# Designing a nanobody against a HAD family hydrolase

The target is a HAD family hydrolase from Rhodobacterales.

Target sequence: MKFDAVIFDLDGTLIDTEALGWQAGRRAFAEQGIDLEEDLFHQLVGRDKQTGGAIIRARYDDVDMAQIERRWAEIVGELYATDGIPHKPGLLDALAAVDAAGLPKAICTSSQQGEAELKMTATGLHSHFDVVVTVAHVENAKPAPEPYLLAAQQLGVAPGRALAFEDSETGAQAAFAAGLTVVQVPDVIPSSRRFAHFVADDLMAGLKWAGIIG

Starting nanobody, numbered sequentially along the chain: QVQLVETGGGLVQAGGSLRLSCAASGRTVRLYYMAWFRQAPGTEREFVALINWDGRTEYADSVKGRFVISRDNDKNMAYLQMNSLKSEDTAIYYCGAVRVLVLKLDSLLKLIPYWGQGTQVTVSS

In silico complex, binder last:
């Protein structure tokens, strides 16, 4: 077996939080009379709060940023509670395949701890993972390697023996810089291939490439 | 990187009380989960209590209502107040610290990277 552990990004990789983020964002901006443009929403994906705020203010005049941030988060939480968060294609089959291979699993996410807990509850994923590294657990967030180094350390594996799944360039860069083997499963934005050892259409294809399943 | 030292153990009669302390050094533990485990002779370490960085607590069923975990982040300390002690509470008590979110309590033992050397609690009848 080439790998001793599998470490997954959460949003866009295991669960389809972007669709709910889009719905919530449209509602939050509509409360201020703004029709949120889909191309602008896509520019916000994977960005930190400061960068995202600058993008929003550059496009729209007179935005109450504090209210947008609050309302967007509240509406996302309501959607999680009422509608749940969809799994990405093949998620449960992928987790079962990793389990059948006898490999430990962790999540490495840019979410805050409370948000990660909410997402794990809303998707039923908490029983599948022992540990989650969140942005609260590191000094240096993705694309720095620290989150993936910490996840590998917690699983008791060398980074060079860990397989990472990521959807984003920022996350793929973090895993790559940490020395993991990186499978990128792009969500919205195509892979540059700069930080991926393999670009897969879905989780199962990545596991097959990695030799975890036949 | 984090060193943990337990104190406060000793001999106590059943029904009595003890307060254990866990002093952390090397790094602040304010963002860490702090836990107490115990081990009686011939057994595996078992979970006693956990306190999250935000103050939420978890307890083993066998100690609920009798033990209270707390923390003092200014002093870089965690505590375990043990009341109504029983002979079956006799064990070496270990303080542990972990930085990451642990989703399953029964996985906590294997995920804690920092442990103290332990302090003996002996409850006599």
């Amino acid at each position: 077996m080439k790998f001793d552990a599998v470490i997954f990004d959460l949003d866009g990789t295991l669960i389809d939080t972007e669709a709910l983020g889009w719905q919530a964002g449209r509602r939050a901006f509509a409360e201020q009379g703004i029709d949120l443009e889909e191309d602008l929403f896509h520019q916000l994906v994977g960005r930190d709060k400061q960068t995202g705020g600058a993008i929003i203010r550059a496009r729209y005049d007179d935005v109450d940023m504090a209210q947008i941030e609050r309302r967007w988060a509240e509406i996302v939480g309501e959607l999680y509670a009422t509608d749940g968060i969809p799994h990405k294609p093949g998620l449960l089959d992928a987790l079962a395949a990793v389990d059948a291979a006898g490999l430990p699993k962790a999540i490495c996410t840019s979410s805050q701890q409370g948000e990660a807990e909410l997402k794990m509850t809303a998707t039923g994923l908490h029983s599948h993972f022992d540990v989650v590294v969140t942005v609260a657990h590191v000094e240096n967030a993705k694309p720095a390697p620290e989150p993936y180094l910490l996840a590998a350390q917690q699983l008791g594996v060398a980074p060079g023996r860990a397989l990472a799944f990521e959807d984003s360039e920022t996350g793929a860069q973090a895993a790559f810089a940490a020395g993991l083997t990186v499978v990128q499963v792009p969500d919205v934005i195509p892979s540059s291939r700069r930080f991926a050892h393999f670009v897969a259409d879905d989780l199962m294809a990545g596991l097959k490439w990695a030799g975890i399943i036949g | 990187q984090v060193q943990l030292v337990e104190t406060g153990g000793g001999l106590v009669q059943a029904g009595g009380s003890l307060r254990l302390s866990c002093a952390a050094s090397g790094r602040t533990v304010r963002l860490y989960y702090m836990a107490w485990f115990r081990q009686a002779p011939g057994t595996e370490r078992e979970f006693v209590a956990l306190i999250n960085w935000d103050g939420r607590t978890e307890y083993a069923d066998s100690v609920k209502g009798r033990f209270v975990i707390s923390r003092d982040n200014d002093k870089n300390m965690a505590y375990l107040q043990m009341n109504s002690l029983k002979s079956e509470d006799t064990a070496i008590y270990y303080c542990g610290a972990v930085r990451v979110l642990v989703l399953k309590l029964d996985s906590l033992l294997k995920l804690i990277p920092y442990w103290g050397q332990g302090t003996q609690v002996t409850v006599s009848s």

All structures and binding outcomes described here are computed, and none comes from a measurement.

## CDR3 and the target strand around Val132

The first mutant combines V98N and S107D in the binder's CDR3 loop. Val98 only grazes target Gln154, while Ser107 rests against target Asp130 and hydrogen-bonds to it. Predicted affinity is lower than for the starting design, which remains the current lead. The mutant has no reliable pose, so its contacts are unknown. A new carboxylate beside Asp130 would plausibly be repelled, although V98N could also be responsible.

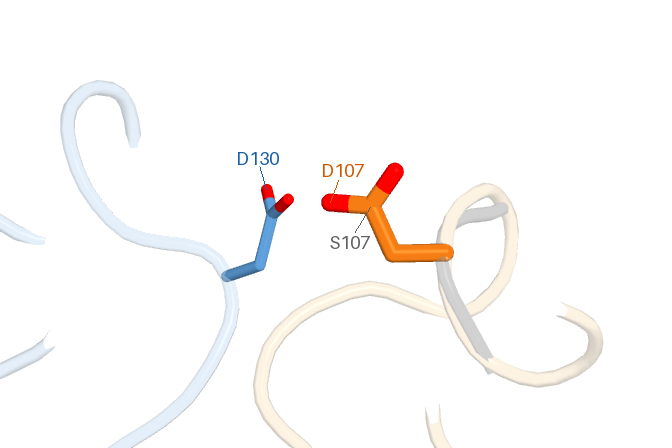
S107D beside target Asp130, with the mutant laid onto the earlier design's pose, the old side chain in gray, the new one in orange and the target residue in blue. These views use one predicted model apiece and draw its polar contacts as dashes; the discussion ignores those that don't recur across predictions.

L101V shortens a binder side chain that lies against target Gln113, Glu117 and Val132. The backbone of Leu101 also hydrogen-bonds to the backbone of Val132 and to target His137. This substitution is expected to hurt, and the mutant cannot be placed with confidence. Valine is still hydrophobic, but it probably lacks the reach to fill the same space.

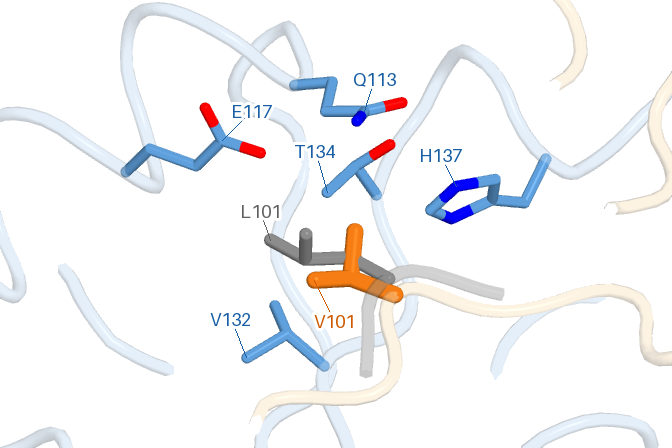
L101V among target Gln113, Glu117, Val132, Thr134 and His137.

K104I replaces a binder lysine that forms a salt bridge with target Asp130, leans on target Ser127 and hydrogen-bonds to that serine's backbone. The mutant is inferior by the score, and its binding mode is uncertain. An isoleucine side chain can make neither polar interaction, which suggests that the lysine's charged tip matters.

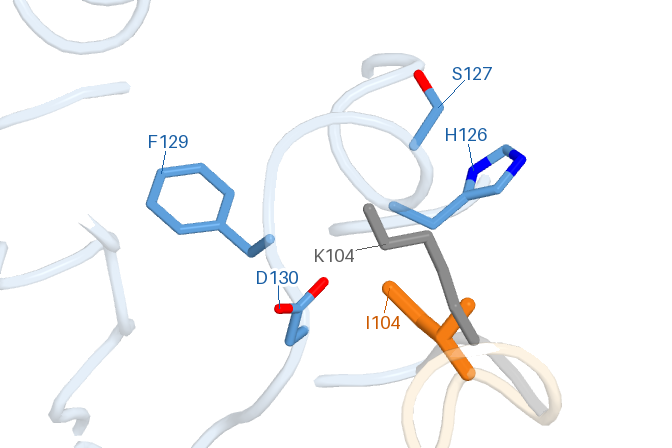
K104I, laid onto the earlier design's pose, near target His126, Ser127, Phe129 and Asp130.

L101G and L103N change two binder leucines together. Leu101 sits on the target strand at Val132, while Leu103 contacts target His126, Phe129 and Val132 and pairs its backbone with that of target Asp130. The result is a predicted loss, with no dependable pose. Glycine removes a side chain and loosens the backbone, and asparagine brings a polar amide to a largely nonpolar patch. Either could explain the result.

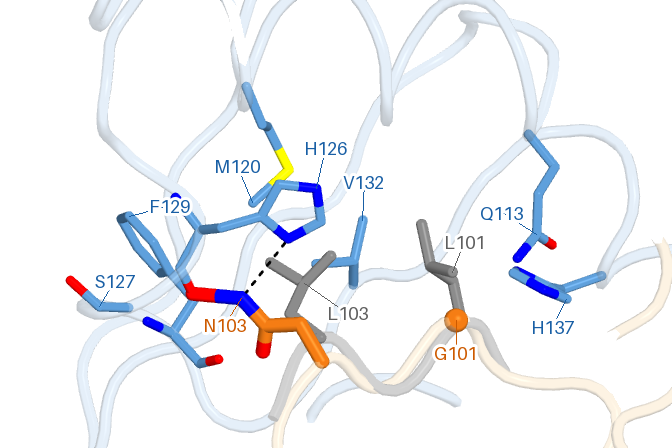
L101G and L103N, with target residues including Gln113, His126, Phe129 and Val132.

L101V with L103I exchanges the same leucines, both in contact with target Val132, for beta-branched residues. Predicted affinity is again lower, and no trustworthy complex emerges. Because L101V is unfavorable alone, this says little about isoleucine at 103. It does suggest that keeping the loop hydrophobic is not enough and that shape counts too.

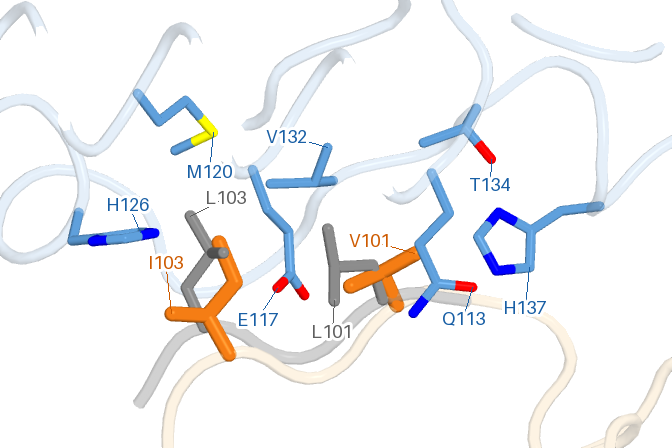
L101V and L103I, with target residues including Glu117, Met120, His126 and Val132.

The next mutant pairs Y33H in CDR1 with L101A. Binder Tyr33 hydrogen-bonds to target Gln113, which Leu101 also touches. The pair is inferior by the score and leaves the pose unresolved, so the starting design is still the current lead. Lost packing from the small alanine would fit the valine result, but the effect of His33 cannot be separated out.

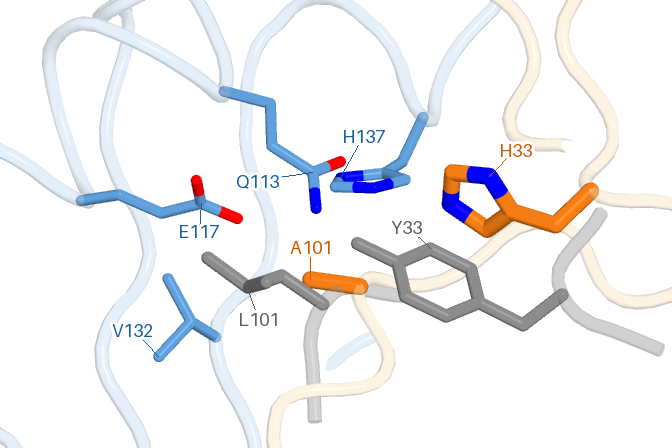
L101A and Y33H near target Gln113, Glu117, Val132 and His137.

## Contacts at target Gln113, Asp130 and His137 to Glu139

W53T in CDR2 comes together with S107T in CDR3. Binder Trp53 lies against target Gln113 and hydrogen-bonds to it, and Ser107 does the same with target Asp130. The modelled interface improves greatly, and this mutant becomes the current lead, carrying both threonines forward.

Each threonine only brushes its predecessor's partner, so the local contacts do not explain the gain. Elsewhere, binder Leu31 now settles against target His137, Val138 and Glu139. Binder Val100 loses its packing with target Val131 and Leu150, and Leu101 loses its backbone hydrogen bond to His137. Removing the bulky indole may let the nanobody seat differently, but neither substitution is tested alone.

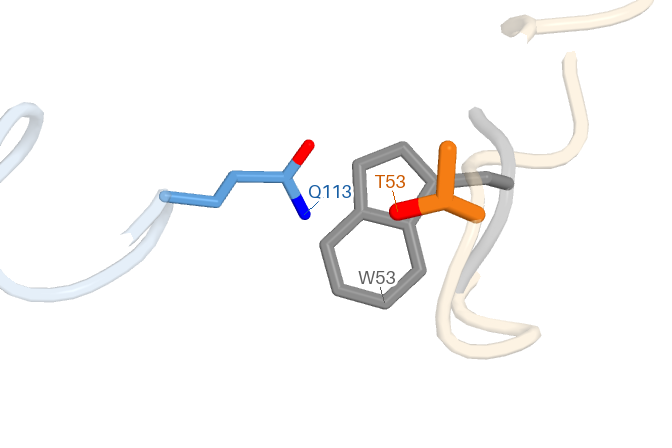
W53T beside target Gln113.

L31Y and N52L alter the binder leucine that now covers target His137, Val138 and Glu139, along with a CDR2 asparagine in glancing contact with target Gln113. The predicted loss is large. With no convincing pose, any explanation is tentative: tyrosine may be too bulky for the leucine's site, or Leu52 may suit the polar surroundings of Gln113 poorly.

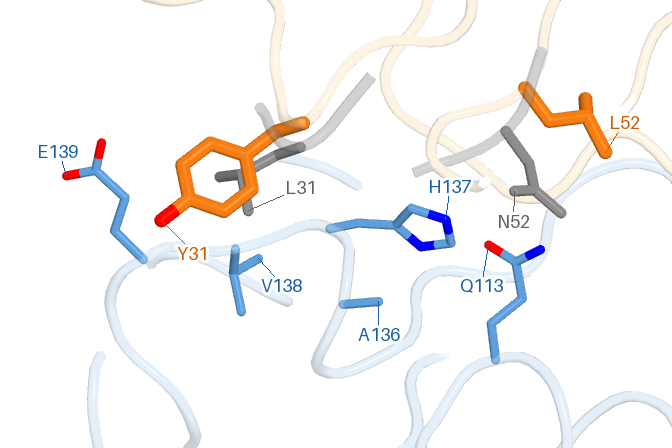
L31Y and N52L with target Gln113 and the stretch from Ala136 to Glu139.

L31F puts a different ring against that same stretch, and it is paired with D54E, at a binder aspartate that scarcely reaches target Gln113. The modelled interface deteriorates. Phe31 keeps the leucine's partners and the longer Glu54 packs against Gln113, but binder Leu101 no longer packs against target His137. Both aromatic mutants are consistent with a preference for leucine at 31, although each carries a second substitution.

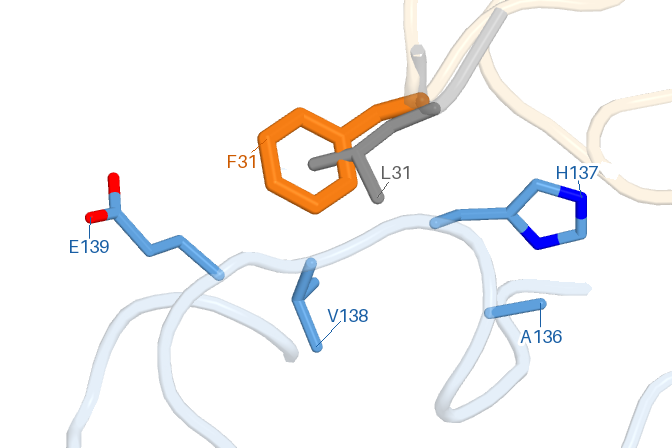
L31F against target Ala136, His137, Val138 and Glu139.

R99Y and L111F both lie in CDR3. In the current lead, Arg99 forms a salt bridge with target Glu146, hydrogen-bonds to the backbone of target His137, and lies against His137 and Leu150. The backbone of binder Leu111 hydrogen-bonds to target Gln154. Predicted affinity is far lower, and the mutant finds no reliable placement. Losing arginine's charge and reach is the likelier cause, since a backbone bond at 111 need not depend on the side chain.

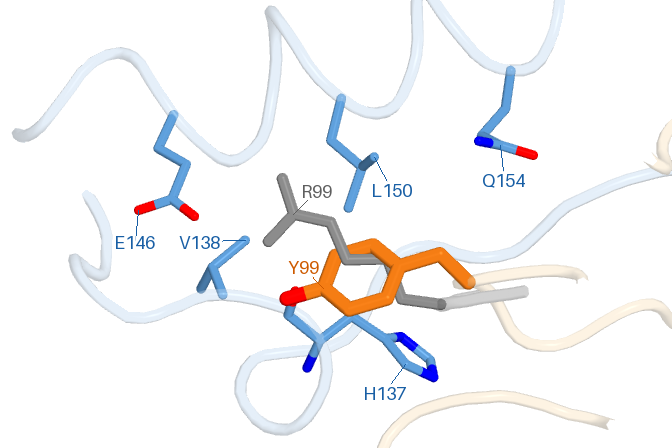
R99Y among target His137, Val138, Glu146, Leu150 and Gln154.

V29F enlarges a CDR1 residue that has no consistent contact with the target. The mutant is superior by the score and becomes the current lead. Phe29 has no consistent target contact either, but its neighbor Thr28 now rests against target Glu139. The benefit is probably indirect, with the larger side chain adjusting or steadying the loop.

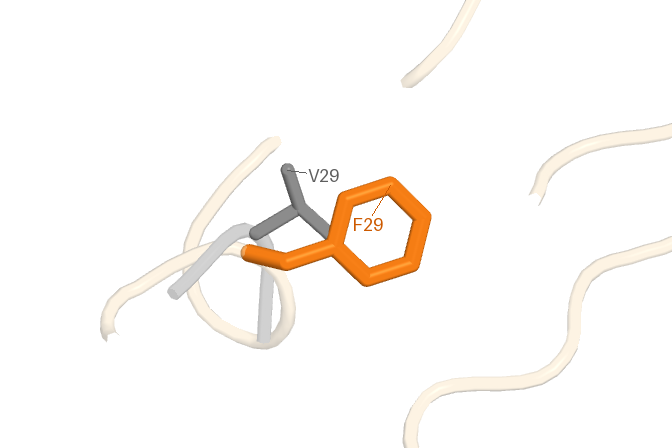
V29F in the binder, with no target residue close enough to be drawn.

## The hydrophobic side chains of CDR3

L101F and L103M return to the paired binder leucines. In the current lead, Leu101 touches target Gln113, Ala116, Glu117, Val132, Thr134 and His137, and Leu103 touches target Glu117, Met120 and His126. Predicted affinity is essentially unchanged, and the leucines stay.

Phe101 retains Gln113, Glu117 and Val132, including the backbone pairing with Val132, and adds a backbone hydrogen bond to His137. Met103 retains Met120 and His126. These sites appear to tolerate other large hydrophobic residues, at least in this combination.

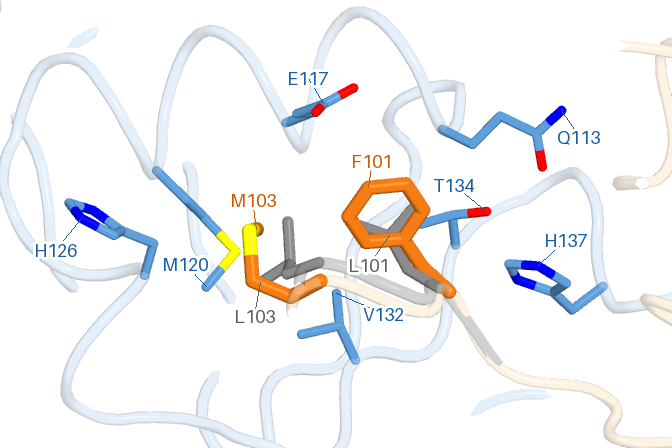
L101F and L103M, with target residues including Gln113, Glu117, Met120, His126 and Val132.

L101Q places a polar side chain of roughly similar size in the leucine's site between target Gln113, Glu117 and Val132. The outcome is a predicted loss. Gln101 keeps the backbone pairing with Val132 and makes a backbone hydrogen bond to target His137, but its packing shrinks to Gln113 and Val132. Binder Arg99 also stops packing against His137. Taken together, the mutants at 101 suggest that this position needs both reach and nonpolar character.

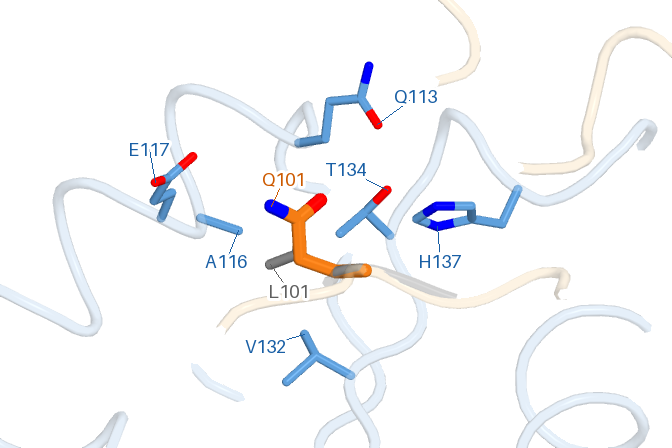
L101Q among target Gln113, Ala116, Glu117, Val132, Thr134 and His137.

## The surface around target Val131 and Gln154

V100M lengthens a binder valine that, in the current lead, sits against target Gln154. The modelled interface deteriorates sharply. Met100 reaches target Val131 and makes a backbone hydrogen bond to target His137. However, binder Arg99 loses its packing with His137, and binder Leu111 loses its backbone bond to Gln154. The longer side chain seems to make its new contacts at the cost of displacing other parts of the loop.

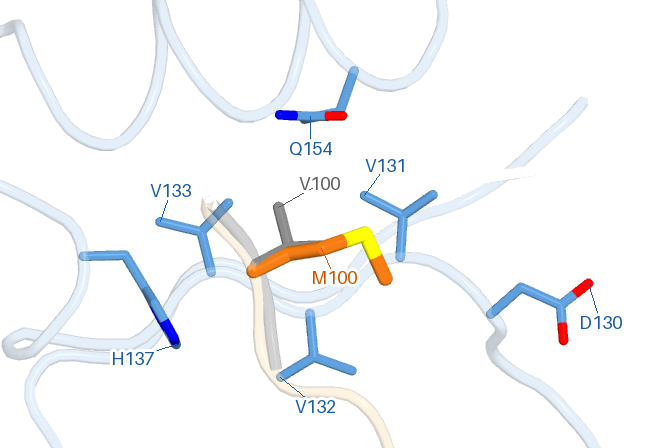
V100M near target Asp130, Val131, Val132, Val133, His137 and Gln154.

Y33N is combined with L111F. Binder Tyr33 hydrogen-bonds to target Gln113 and leans on target His137, while Leu111 contributes its backbone bond to target Gln154. The pair brings a predicted gain, and both substitutions enter the current lead.

Asn33 preserves the bond to Gln113. Phe111 preserves the bond to Gln154 and adds packing against target Asp130 and Val131. Binder Asn52 now packs against Gln113, Val100 regains Val131, and the backbone of Leu103 bonds to target His126. In exchange, binder Arg99, Leu101 and Leu103 lose packing with target His137, Thr134 and Glu117, respectively.

Better coverage of Val131 is a plausible reason, though the credit belongs to the pair. The presence of L111F here also points to R99Y as the likely source of the earlier large loss.

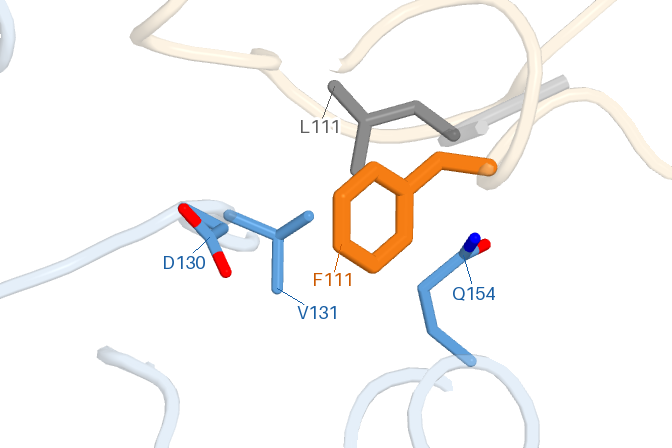
L111F beside target Asp130, Val131 and Gln154.

V100F with F111S moves the aromatic ring from one binder position to the other. Val100 currently contacts target Val131, Leu150 and Gln154, while Phe111 covers target Asp130 and Val131 and bonds to Gln154 through its backbone. The exchange is expected to hurt and is not kept.

Phe100 touches Val131 and Gln154 but misses Leu150, and Ser111 makes no lasting contact. Binder Leu103 loses its packing with target Phe129 and its backbone bonds to target His126 and Asp130. Binder Leu31, Arg99 and Leu101 gain packing with target Glu139, His137 and Ala116, respectively, which apparently does not compensate. Extra bulk at 100 would fit the methionine result, but removing the ring at 111 may matter as much.

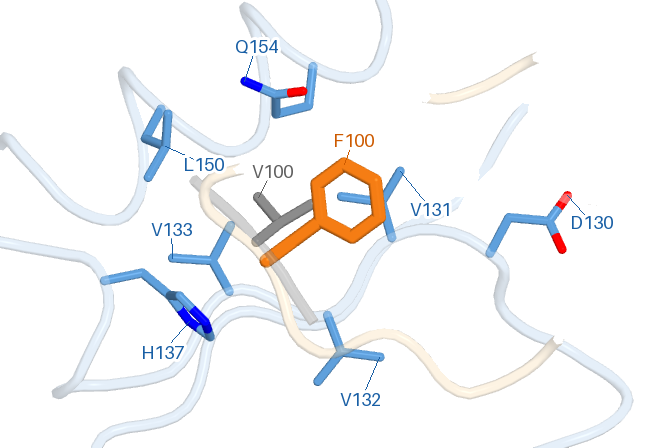
V100F, with target residues including Val131, Val133, Leu150 and Gln154.

## The whole interface

The best design overall carries V29F, Y33N, W53T, S107T and L111F. It is far superior to the starting nanobody by the score, and its interface is predicted with confidence.

Final sequence: QVQLVETGGGLVQAGGSLRLSCAASGRTFRLYNMAWFRQAPGTEREFVALINTDGRTEYADSVKGRFVISRDNDKNMAYLQMNSLKSEDTAIYYCGAVRVLVLKLDTLLKFIPYWGQGTQVTVSS

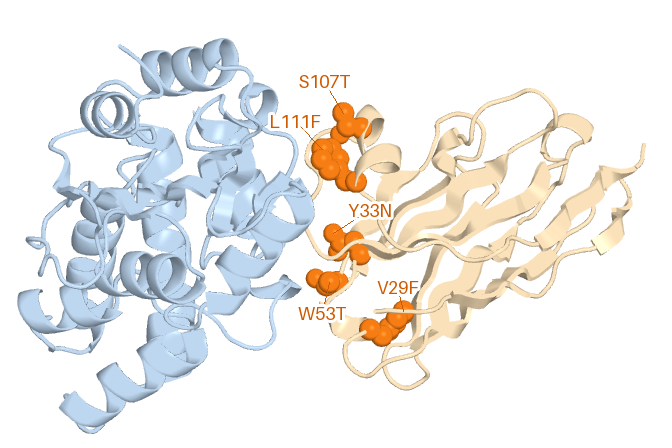
The whole final complex, with the target in pale blue, the binder in pale orange and the side chains that differ from the start as orange spheres.

The predictions favor a CDR3 that pairs its backbone with target Asp130 and Val132 and covers the surrounding surface with well-fitted hydrophobic side chains. In the binder, that means a compact valine at 100 and leucines at 101 and 103, where phenylalanine and methionine together are an even trade. Phenylalanine at 111, favored in combination with Asn33, extends this cover over target Val131.

Around that core, the favored design meets the target's acidic residues with positive charges. Binder Arg99 pairs with target Glu146, and binder Lys104 with target Asp130. Binder Arg27 and Arg56 likewise pair with target Glu139 and Glu117, though no mutant tests them. Small polar binder residues, Asn33, Asn52 and Thr53, surround target Gln113. Binder Leu31 rests on target His137 and Val138, with Phe29 probably supporting its loop.

The predictions argue most directly against a short or polar side chain at binder position 101, a long one such as methionine at 100, and a hydrophobic replacement for Lys104. On the weaker evidence of paired substitutions, they also disfavor aromatic rings at 31, the loss of Arg99, and an acidic residue at 107 facing target Asp130.